The target is a polymerase beta nucleotidyltransferase domain-containing protein from Campylobacterales, possibly a single domain of it.

Target sequence: MKLIPTKNQAIINILQEYFRNQSFTFVLLFGSYANGTQSEMSDIDIGLFFSEEVDYMELGYHTAKLSSLLDKKVDLISLNDLYKKDPLIAFEILDNHQCLVCNNQEKYIRFKTVTQLAYLDNKPLIELNRANLLKRIEQKNTIGKRNYVREN

Starting minibinder sequence: MSKEEAIERLRELKKLAEEKGDTESAQILEIVIRMLEELPDNEDVLKGAEELIDYFDRVFIEGAPVDYRKRSQLFGDFMYNVEKARKELQ

Folding the sequences together gives this model.
């Protein structure tokens, strides 16, 4: 998605300043604020890649501080090992994010690489089924017939 | 539920998280317990803890899969209310 330096830039600048002096390996803005589709009620979604072991007390305190500073709901998640825990949300983040801070380019590139590989490992069944359904719909009927089959 | 009942339930859920090897959930549960113990009674903080109890009941008692985004949202909401409560005491 094309980055548009518009209504989100003030929030992005505040976030960049906040995280600039923190020890996270990298910090990603994702969700509606990253692609410009946010409403006034939208959460600000941020992923943190911890340089050491994930610390949920630290994550909670940053969540609270940023929510107060921005007067908006801020949701923080850990990116560490996210590809193993939920490859689909990890890929969603990969597909649509803005890097706020990167203190180690190699680790950021590795996060993107392992996330894409994990998505591909989980994608074949879903995408094969989707492609076969679309092919069957198109072949059987240019007028919109559908034949959905749930696989085990 | 009362604060004391919530803390007791959270301790039970933390034990279940540890038994299942879910160390992240156990850490979150420990933090929620600590914040409830450290703060005076606060209706919004207690409500946030109850929402986390409901979430963890679904996961550890009812067998629902972990929902990482929901867990993060509920924990973030709880910690936001904790910070608000602390500022009101200052």
């Amino acid at each position: 998605m094309k980055l548009i330096p518009t209504k989100n830039q003030a929030i992005i600048n505040i976030l960049q300043e906040y995280f600039r002096n923190q020890s996270f390996t990298f910090v990603l803005l994702f969700g509606s604020y990253a692609n410009g589709t946010q409403s006034e009620m939208s959460d600000i979604d941020i992923g943190l890649f911890f340089s050491e072991e994930v610390d949920y007390m630290e994550l909670g305190y940053h969540t609270a501080k940023l929510s107060s500073l921005l007067d908006k709901k801020v949701d923080l998640i850990s990116l560490n090992d996210l590809y193993k825990k939920d490859p689909l949300i990890a890929f969603e983040i990969l597909d649509n994010h803005q890097c706020l801070v990167c203190n180690n380019q190699e680790k950021y590139i590795r996060f993107k690489t392992v996330t894409q590989l994990a998505y591909l490992d989980n994608k074949p069944l879903i995408e094969l089924n989707r492609a076969n359904l679309l092919k069957r719909i198109e072949q059987k009927n240019t007028i919109g017939k559908r034949n959905y089959v749930r696989e085990n | 539920m009362s604060k004391e009942e919530a803390i007791e339930r959270l301790r039970e859920l933390k034990k279940l998280a540890e038994e299942k090897g879910d160390t992240e959930s156990a850490q979150i549960l420990e933090i929620v317990i600590r914040m409830l113990e450290e703060l005076p009674d606060n209706e919004d903080v207690l409500k946030g803890a109850e929402e986390l109890i409901d979430y963890f009941d679904r996961v550890f008692i009812e067998g629902a899969p972990v929902d990482y985004r929901k867990r993060s949202q509920l924990f973030g909401d709880f910690m936001y209310n904790v910070e608000k409560a602390r500022k009101e005491l200052q």

All structures and outcomes here are computed predictions, and none has been measured in a laboratory.

The first variant changes binder Arg69 to His, Arg71 to Lys and Glu83 to Tyr, all in helix 4, and the modelled interaction gets much weaker. His69 still rests on target Ile89, but offers target Asp45 only a hydrogen bond where arginine made a salt bridge. Lys71 finds no steady partner, and Tyr83 gives up the packing on target Ala64 and merely grazes target Ser68. The loss cannot be assigned to any one edit.

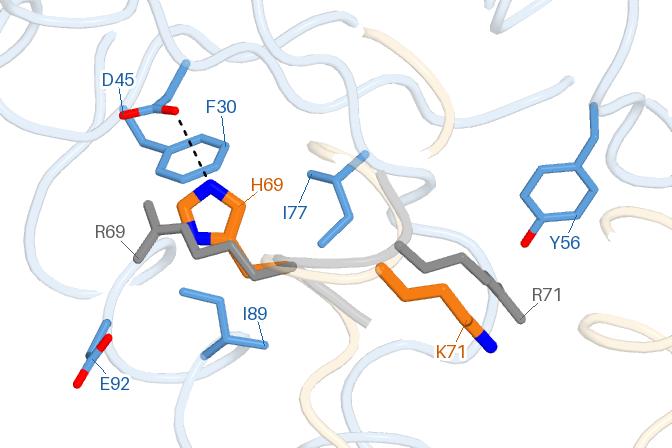
Arg69 to His and Arg71 to Lys near target Asp45, Tyr56 and Ile89, with old side chains in gray, new ones in orange and target residues in blue. In every panel, a dashed line is a polar contact in that particular model; the description keeps to bonds found in a majority of the models.

Changing binder Met79 to Lys, in helix 4, also weakens the modelled interaction sharply. Methionine lies against target Gly60, where the lack of a side chain leaves the target helix open to close packing. The lysine variant has no reliable placement on the target, perhaps because a charged group is costly to bury there.

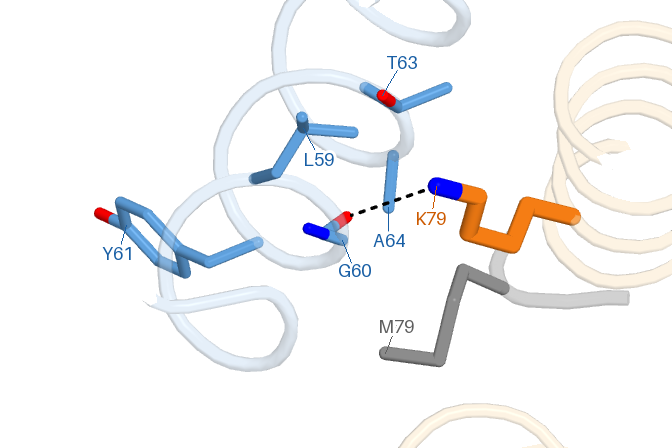
Met79 to Lys, shown with target Leu59, Gly60 and Ala64.

With Glu24 to Arg, in binder helix 2, the modelled interaction becomes far weaker. The glutamate packs on target Tyr56, hydrogen-bonds to it and forms a salt bridge with target Lys85. The variant cannot be positioned with confidence, but reversing the charge would be expected to turn the attraction to that lysine into repulsion.

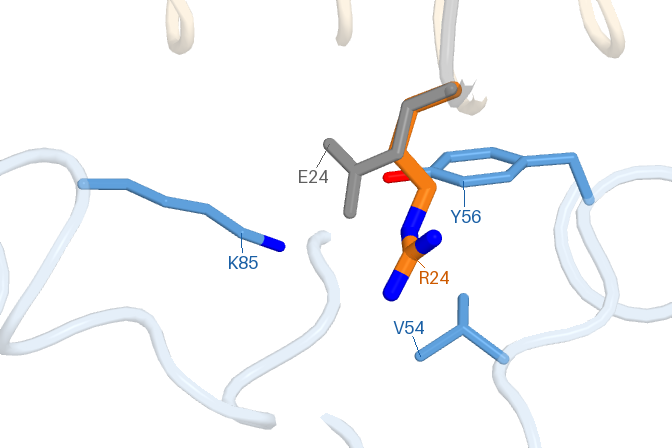
Glu24 to Arg beside target Tyr56 and Lys85, with the variant overlaid on the baseline's pose.

A variant combining binder Gln27 to Arg, Arg69 to Lys and Arg71 to Glu gives a much weaker modelled interaction. In the baseline, Gln27 in helix 2 packs on target Tyr56, Arg71 only brushes it, and Arg69 engages target Asp45 and Ile89. Although lysine keeps the charge at position 69, no dependable complex emerges, so the individual effects remain unknown.

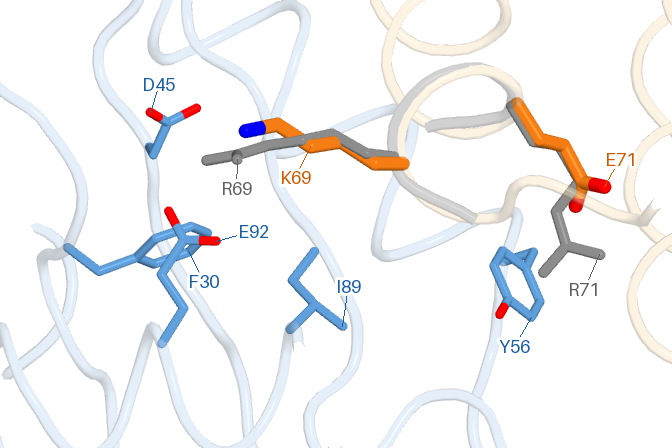
Arg69 to Lys and Arg71 to Glu near target Asp45, Tyr56 and Ile89, with the variant overlaid on the baseline's pose.

Binder Arg69 to Pro, on its own, makes the modelled interaction weaker. Proline preserves the packing on target Ile89 but cannot form the salt bridge with target Asp45. This suggests that arginine's charged tip adds something beyond nonpolar contact, although proline's constraint on the backbone may also matter.

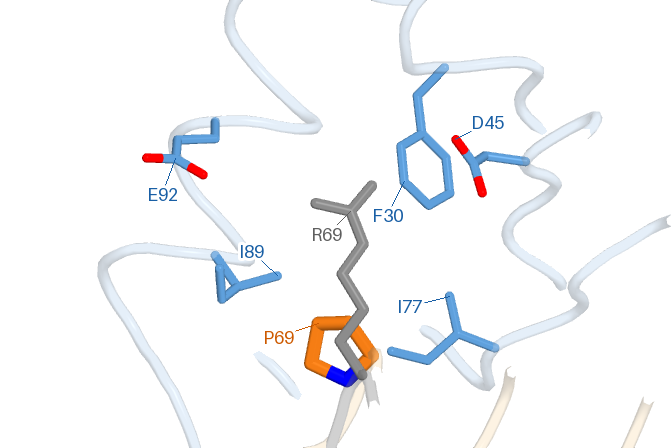
Arg69 to Pro, shown with target Asp45, Ile89 and Glu92.

When binder Glu24 to Ser is joined by Asp77 to Tyr and Tyr80 to Asp in helix 4, the modelled interaction weakens greatly. The edits remove the acids that pair with target Lys85 and Lys73, and put a charge in place of the ring lying on target Ser67. Any of these could be costly, and the resulting arrangement is too uncertain to distinguish them.

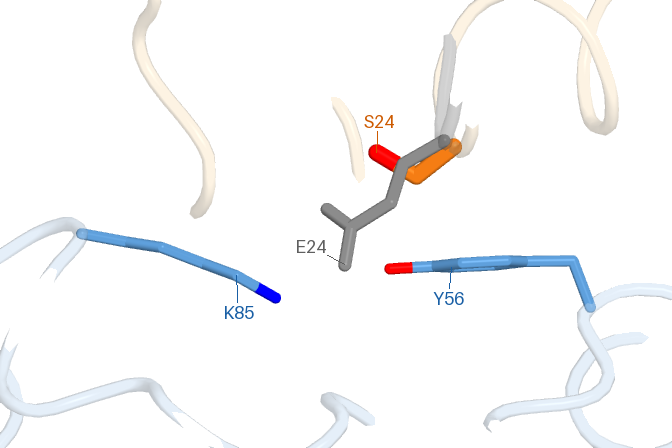
Glu24 to Ser beside target Tyr56 and Lys85, with the variant superposed on the baseline's pose.

Binder Glu24 to Gln, Ile28 to Thr and Tyr68 to Lys together leave the modelled interaction much weaker, again without a trustworthy pose. Glutamine lacks the charge that pairs with target Lys85, and threonine offers target Tyr56 less nonpolar surface from helix 2. In helix 4, a positive charge replaces the ring that packs on that same lysine. The edits may therefore compound one another.

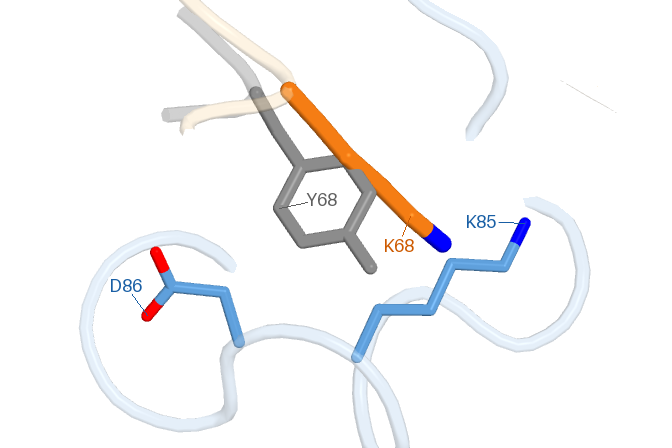
Tyr68 to Lys near target Lys85 and Asp86, with the variant superposed on the baseline's pose.

Shortening binder Glu24 to Asp makes the modelled interaction stronger, and this variant becomes the baseline. Aspartate keeps the packing and hydrogen bond with target Tyr56 and the salt bridge with target Lys85. Elsewhere, binder Gln27 gains a hydrogen bond to the backbone of target Tyr56 and binder Tyr68 packs on target Asp86. Binder Asp77 is no longer close to the like charge of target Asp75, while binder Lys87 loses its hydrogen bond to target Ser68. The shorter acid may let the binder settle more favorably while keeping the charge pair.

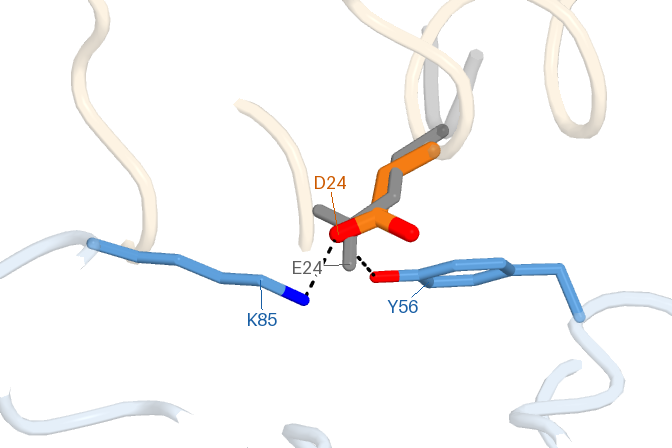
Glu24 to Asp, shown with target Tyr56 and Lys85.

Three edits in binder helix 2, Asp24 to Arg, Ile28 to Ala and Ile31 to Phe, produce a far weaker modelled interaction. Arg24 forms a salt bridge with target Glu53 and a hydrogen bond to the backbone of target Val54, but the bonds to target Lys85 and Tyr56 are gone. Ala28 still touches that tyrosine, whereas Phe31 keeps only target Met57, and binder Gln27 also lets go of the tyrosine. The new contacts apparently do not compensate for the looser hold around it.

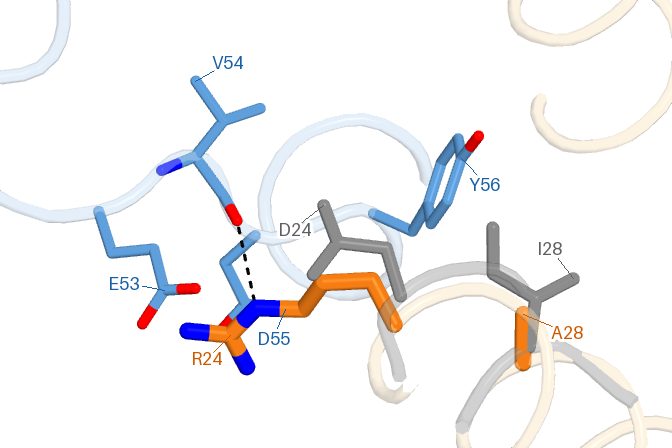
Asp24 to Arg and Ile28 to Ala near target Glu53, Val54 and Tyr56, with the baseline binder overlaid on the variant's pose.

The modelled interaction weakens with binder Gly76 to Asn, in helix 4. Glycine scarcely reaches target Thr63, whereas asparagine packs on it and hydrogen-bonds to both it and the backbone of target Leu76. Binder Tyr80 meanwhile loses contact with target Ser68. The added bonds do not explain the decline; possibly a side chain here keeps the helix from seating closely.

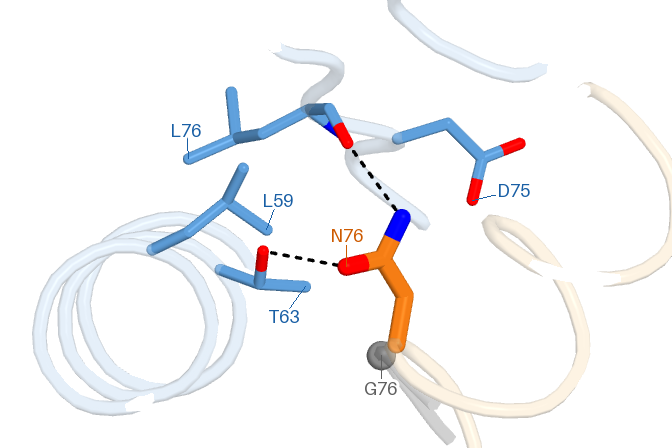
Gly76 to Asn, shown with target Thr63 and Leu76.

Binder Ile31 to Ala, Gly76 to Ala and Glu83 to Thr weaken the modelled interaction by a large margin. Ala31 retains target Met57 but loses target Tyr56. Ala76 touches target Asp75, and Thr83 hydrogen-bonds to the backbone of target Ala64 while packing on target Ser67 and Ser68. Binder Asp24 loses its hydrogen bond to target Tyr56, binder Phe75 leaves that ring, and binder Arg69 loses a salt bridge it makes with target Glu92 in this baseline. Reduced enclosure of the tyrosine is a plausible cause, though no edit is isolated.

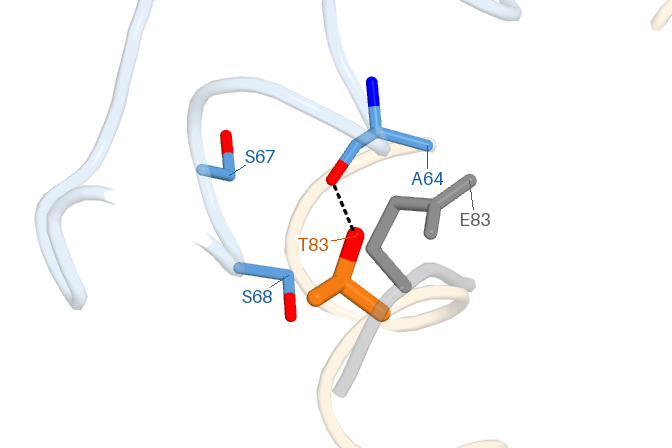
Glu83 to Thr near target Ala64, Ser67 and Ser68, with the baseline binder overlaid on the variant's pose.

With Ser72 to Leu, Gln73 to Arg and Tyr80 to Ile in binder helix 4, the modelled interaction gets stronger, and all three edits pass into the baseline. Leu72 trades serine's hydrogen bond to the backbone of target Leu76 for packing on target Tyr56 and Ile77. Arg73 keeps the contact with target Asp75 but sits near the like charge of target Lys73. Ile80 stays on target Ala64 and Ser67 and exchanges target Ser68 for Thr63. Better nonpolar packing may outweigh the lost hydrogen bonds, including those from binder Gln27 and Arg71 to target Tyr56, but the gain belongs to the set as a whole.

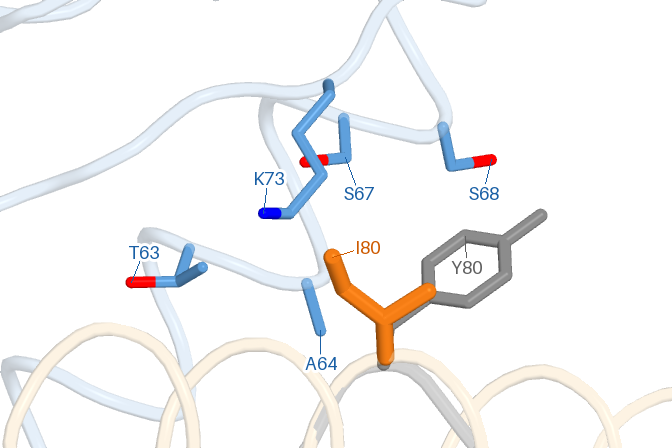
Tyr80 to Ile, shown with target Thr63, Ala64, Ser67 and Ser68.

Binder Met79 to Leu makes the modelled interaction much weaker despite being a conservative edit. The methionine still lies on target Gly60 in the baseline, while the leucine variant yields no convincing placement. Since lysine also fares poorly, the site probably needs a side chain that is both nonpolar and slender, which branched leucine is not.

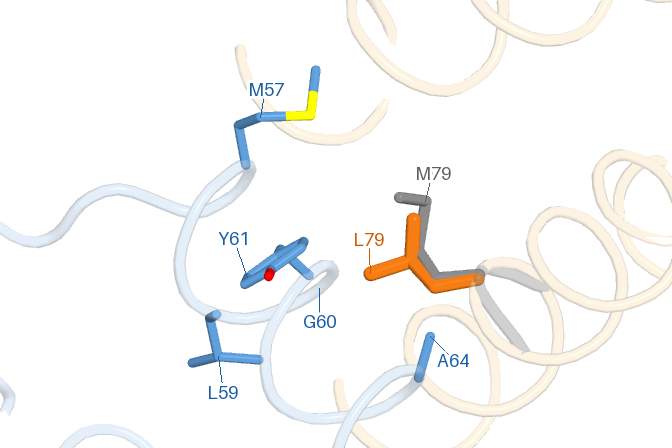
Met79 to Leu near target Met57, Gly60 and Ala64, with the variant overlaid on the baseline's pose.

Binder Gln27 to Arg, this time alone, leaves the modelled interaction essentially unchanged, so the baseline keeps glutamine. Arginine maintains the packing on target Tyr56 and adds a salt bridge with target Glu53, while binder Tyr68 gains a hydrogen bond to target Ser78. The new charge pair may be too exposed to water to contribute much.

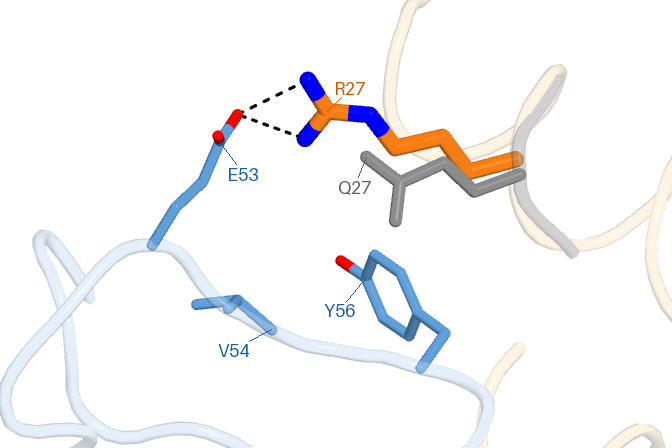
Gln27 to Arg, shown with target Glu53, Val54 and Tyr56.

A far weaker modelled interaction follows from binder Ile28 to Met, Leu72 to Asp and Gly76 to Tyr. In the baseline, Ile28 and Leu72 both pack on target Tyr56, Leu72 also meets target Ile77, and Gly76 lies just off target Thr63. The variant's position is uncertain. A charge in the nonpolar patch and a large ring in place of glycine are both plausible liabilities.

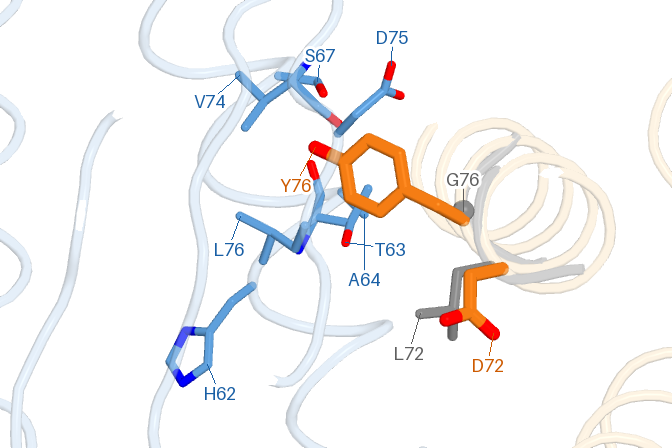
Leu72 to Asp and Gly76 to Tyr near target Thr63, Asp75 and Leu76, with the variant superposed on the baseline's pose.

Binder Ile28 to Val, Arg71 to Tyr and Ile80 to Leu weaken the modelled interaction markedly. Val28 still packs on target Tyr56, Tyr71 makes no stable contact, and Leu80 keeps target Ala64 and Ser67 but loses Thr63. Binder Phe75 leaves target Gly60 and binder Lys87 loses a hydrogen bond to target Ser68. New hydrogen bonds from binder Tyr68 do not seem to offset the poorer fit along the target helix.

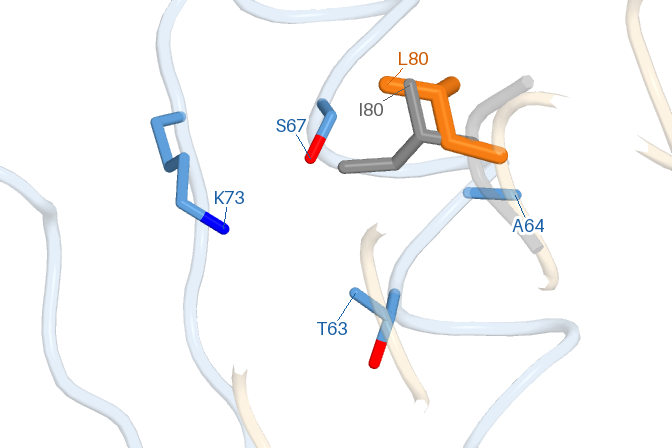
Ile80 to Leu, shown with target Thr63, Ala64 and Ser67.

The modelled interaction also gets much weaker with binder Leu72 to Ile, Phe75 to His and Ile80 to Met. Ile72 keeps target Ile77 but moves from target Tyr56 to Asp75. His75 stays on that tyrosine and hydrogen-bonds to its backbone, yet loses target Gly60, and Met80 loses target Thr63. Binder Arg73 gains a salt bridge with target Asp43. Again, lost packing appears to count for more than added polar bonds, although the edits cannot be separated.

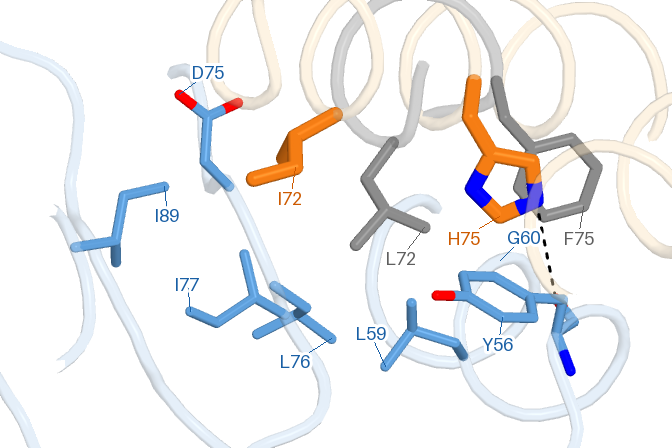
Leu72 to Ile and Phe75 to His, shown with target Tyr56, Gly60, Asp75 and Ile77.

The best design overall carries binder Glu24 to Asp, Ser72 to Leu, Gln73 to Arg and Tyr80 to Ile. Its interface is predicted with confidence, and its modelled interaction is far stronger than that of the starting design.

Final sequence: MSKEEAIERLRELKKLAEEKGDTDSAQILEIVIRMLEELPDNEDVLKGAEELIDYFDRVFIEGAPVDYRKRLRLFGDFMINVEKARKELQ

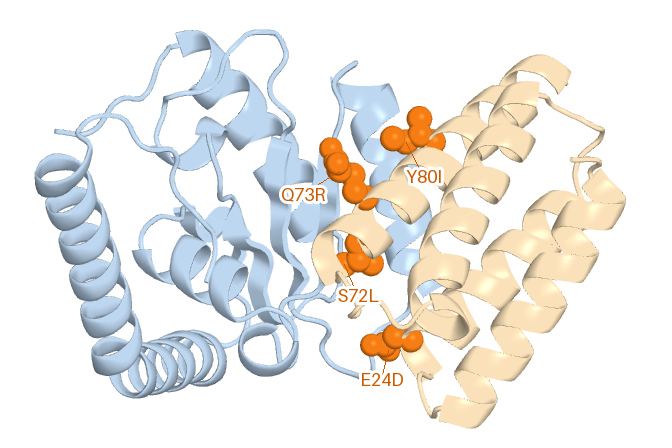
The whole final complex, with the target in pale blue, the binder in pale orange and side chains that differ from the start as orange spheres.

The predictions favor a binder that encloses target Tyr56 with nonpolar side chains, here Ile28, Ile31, Leu72 and Phe75, alongside an acid at position 24 that also pairs with target Lys85. Aspartate does better than glutamate there, and binder position 27 accepts glutamine or arginine. Along the target helix from Gly60 to Ser67, they favor close packing by binder Phe75, Met79 and Ile80, with glycine kept at position 76. At the edges, binder Arg69 lies on target Ile89 within reach of an acid, Glu92 in the final design, and binder Asp77 pairs with target Lys73.

Single edits argue against arginine at binder position 24, proline at 69, asparagine at 76, and lysine or leucine at 79. The preferences at positions 28, 31, 72, 75, 77 and 80 are less certain because they come from combined edits. Extra hydrogen bonds and salt bridges do not reliably strengthen the modelled interaction, and the predictions generally disfavor gaining them at the expense of packing around target Tyr56 and Gly60.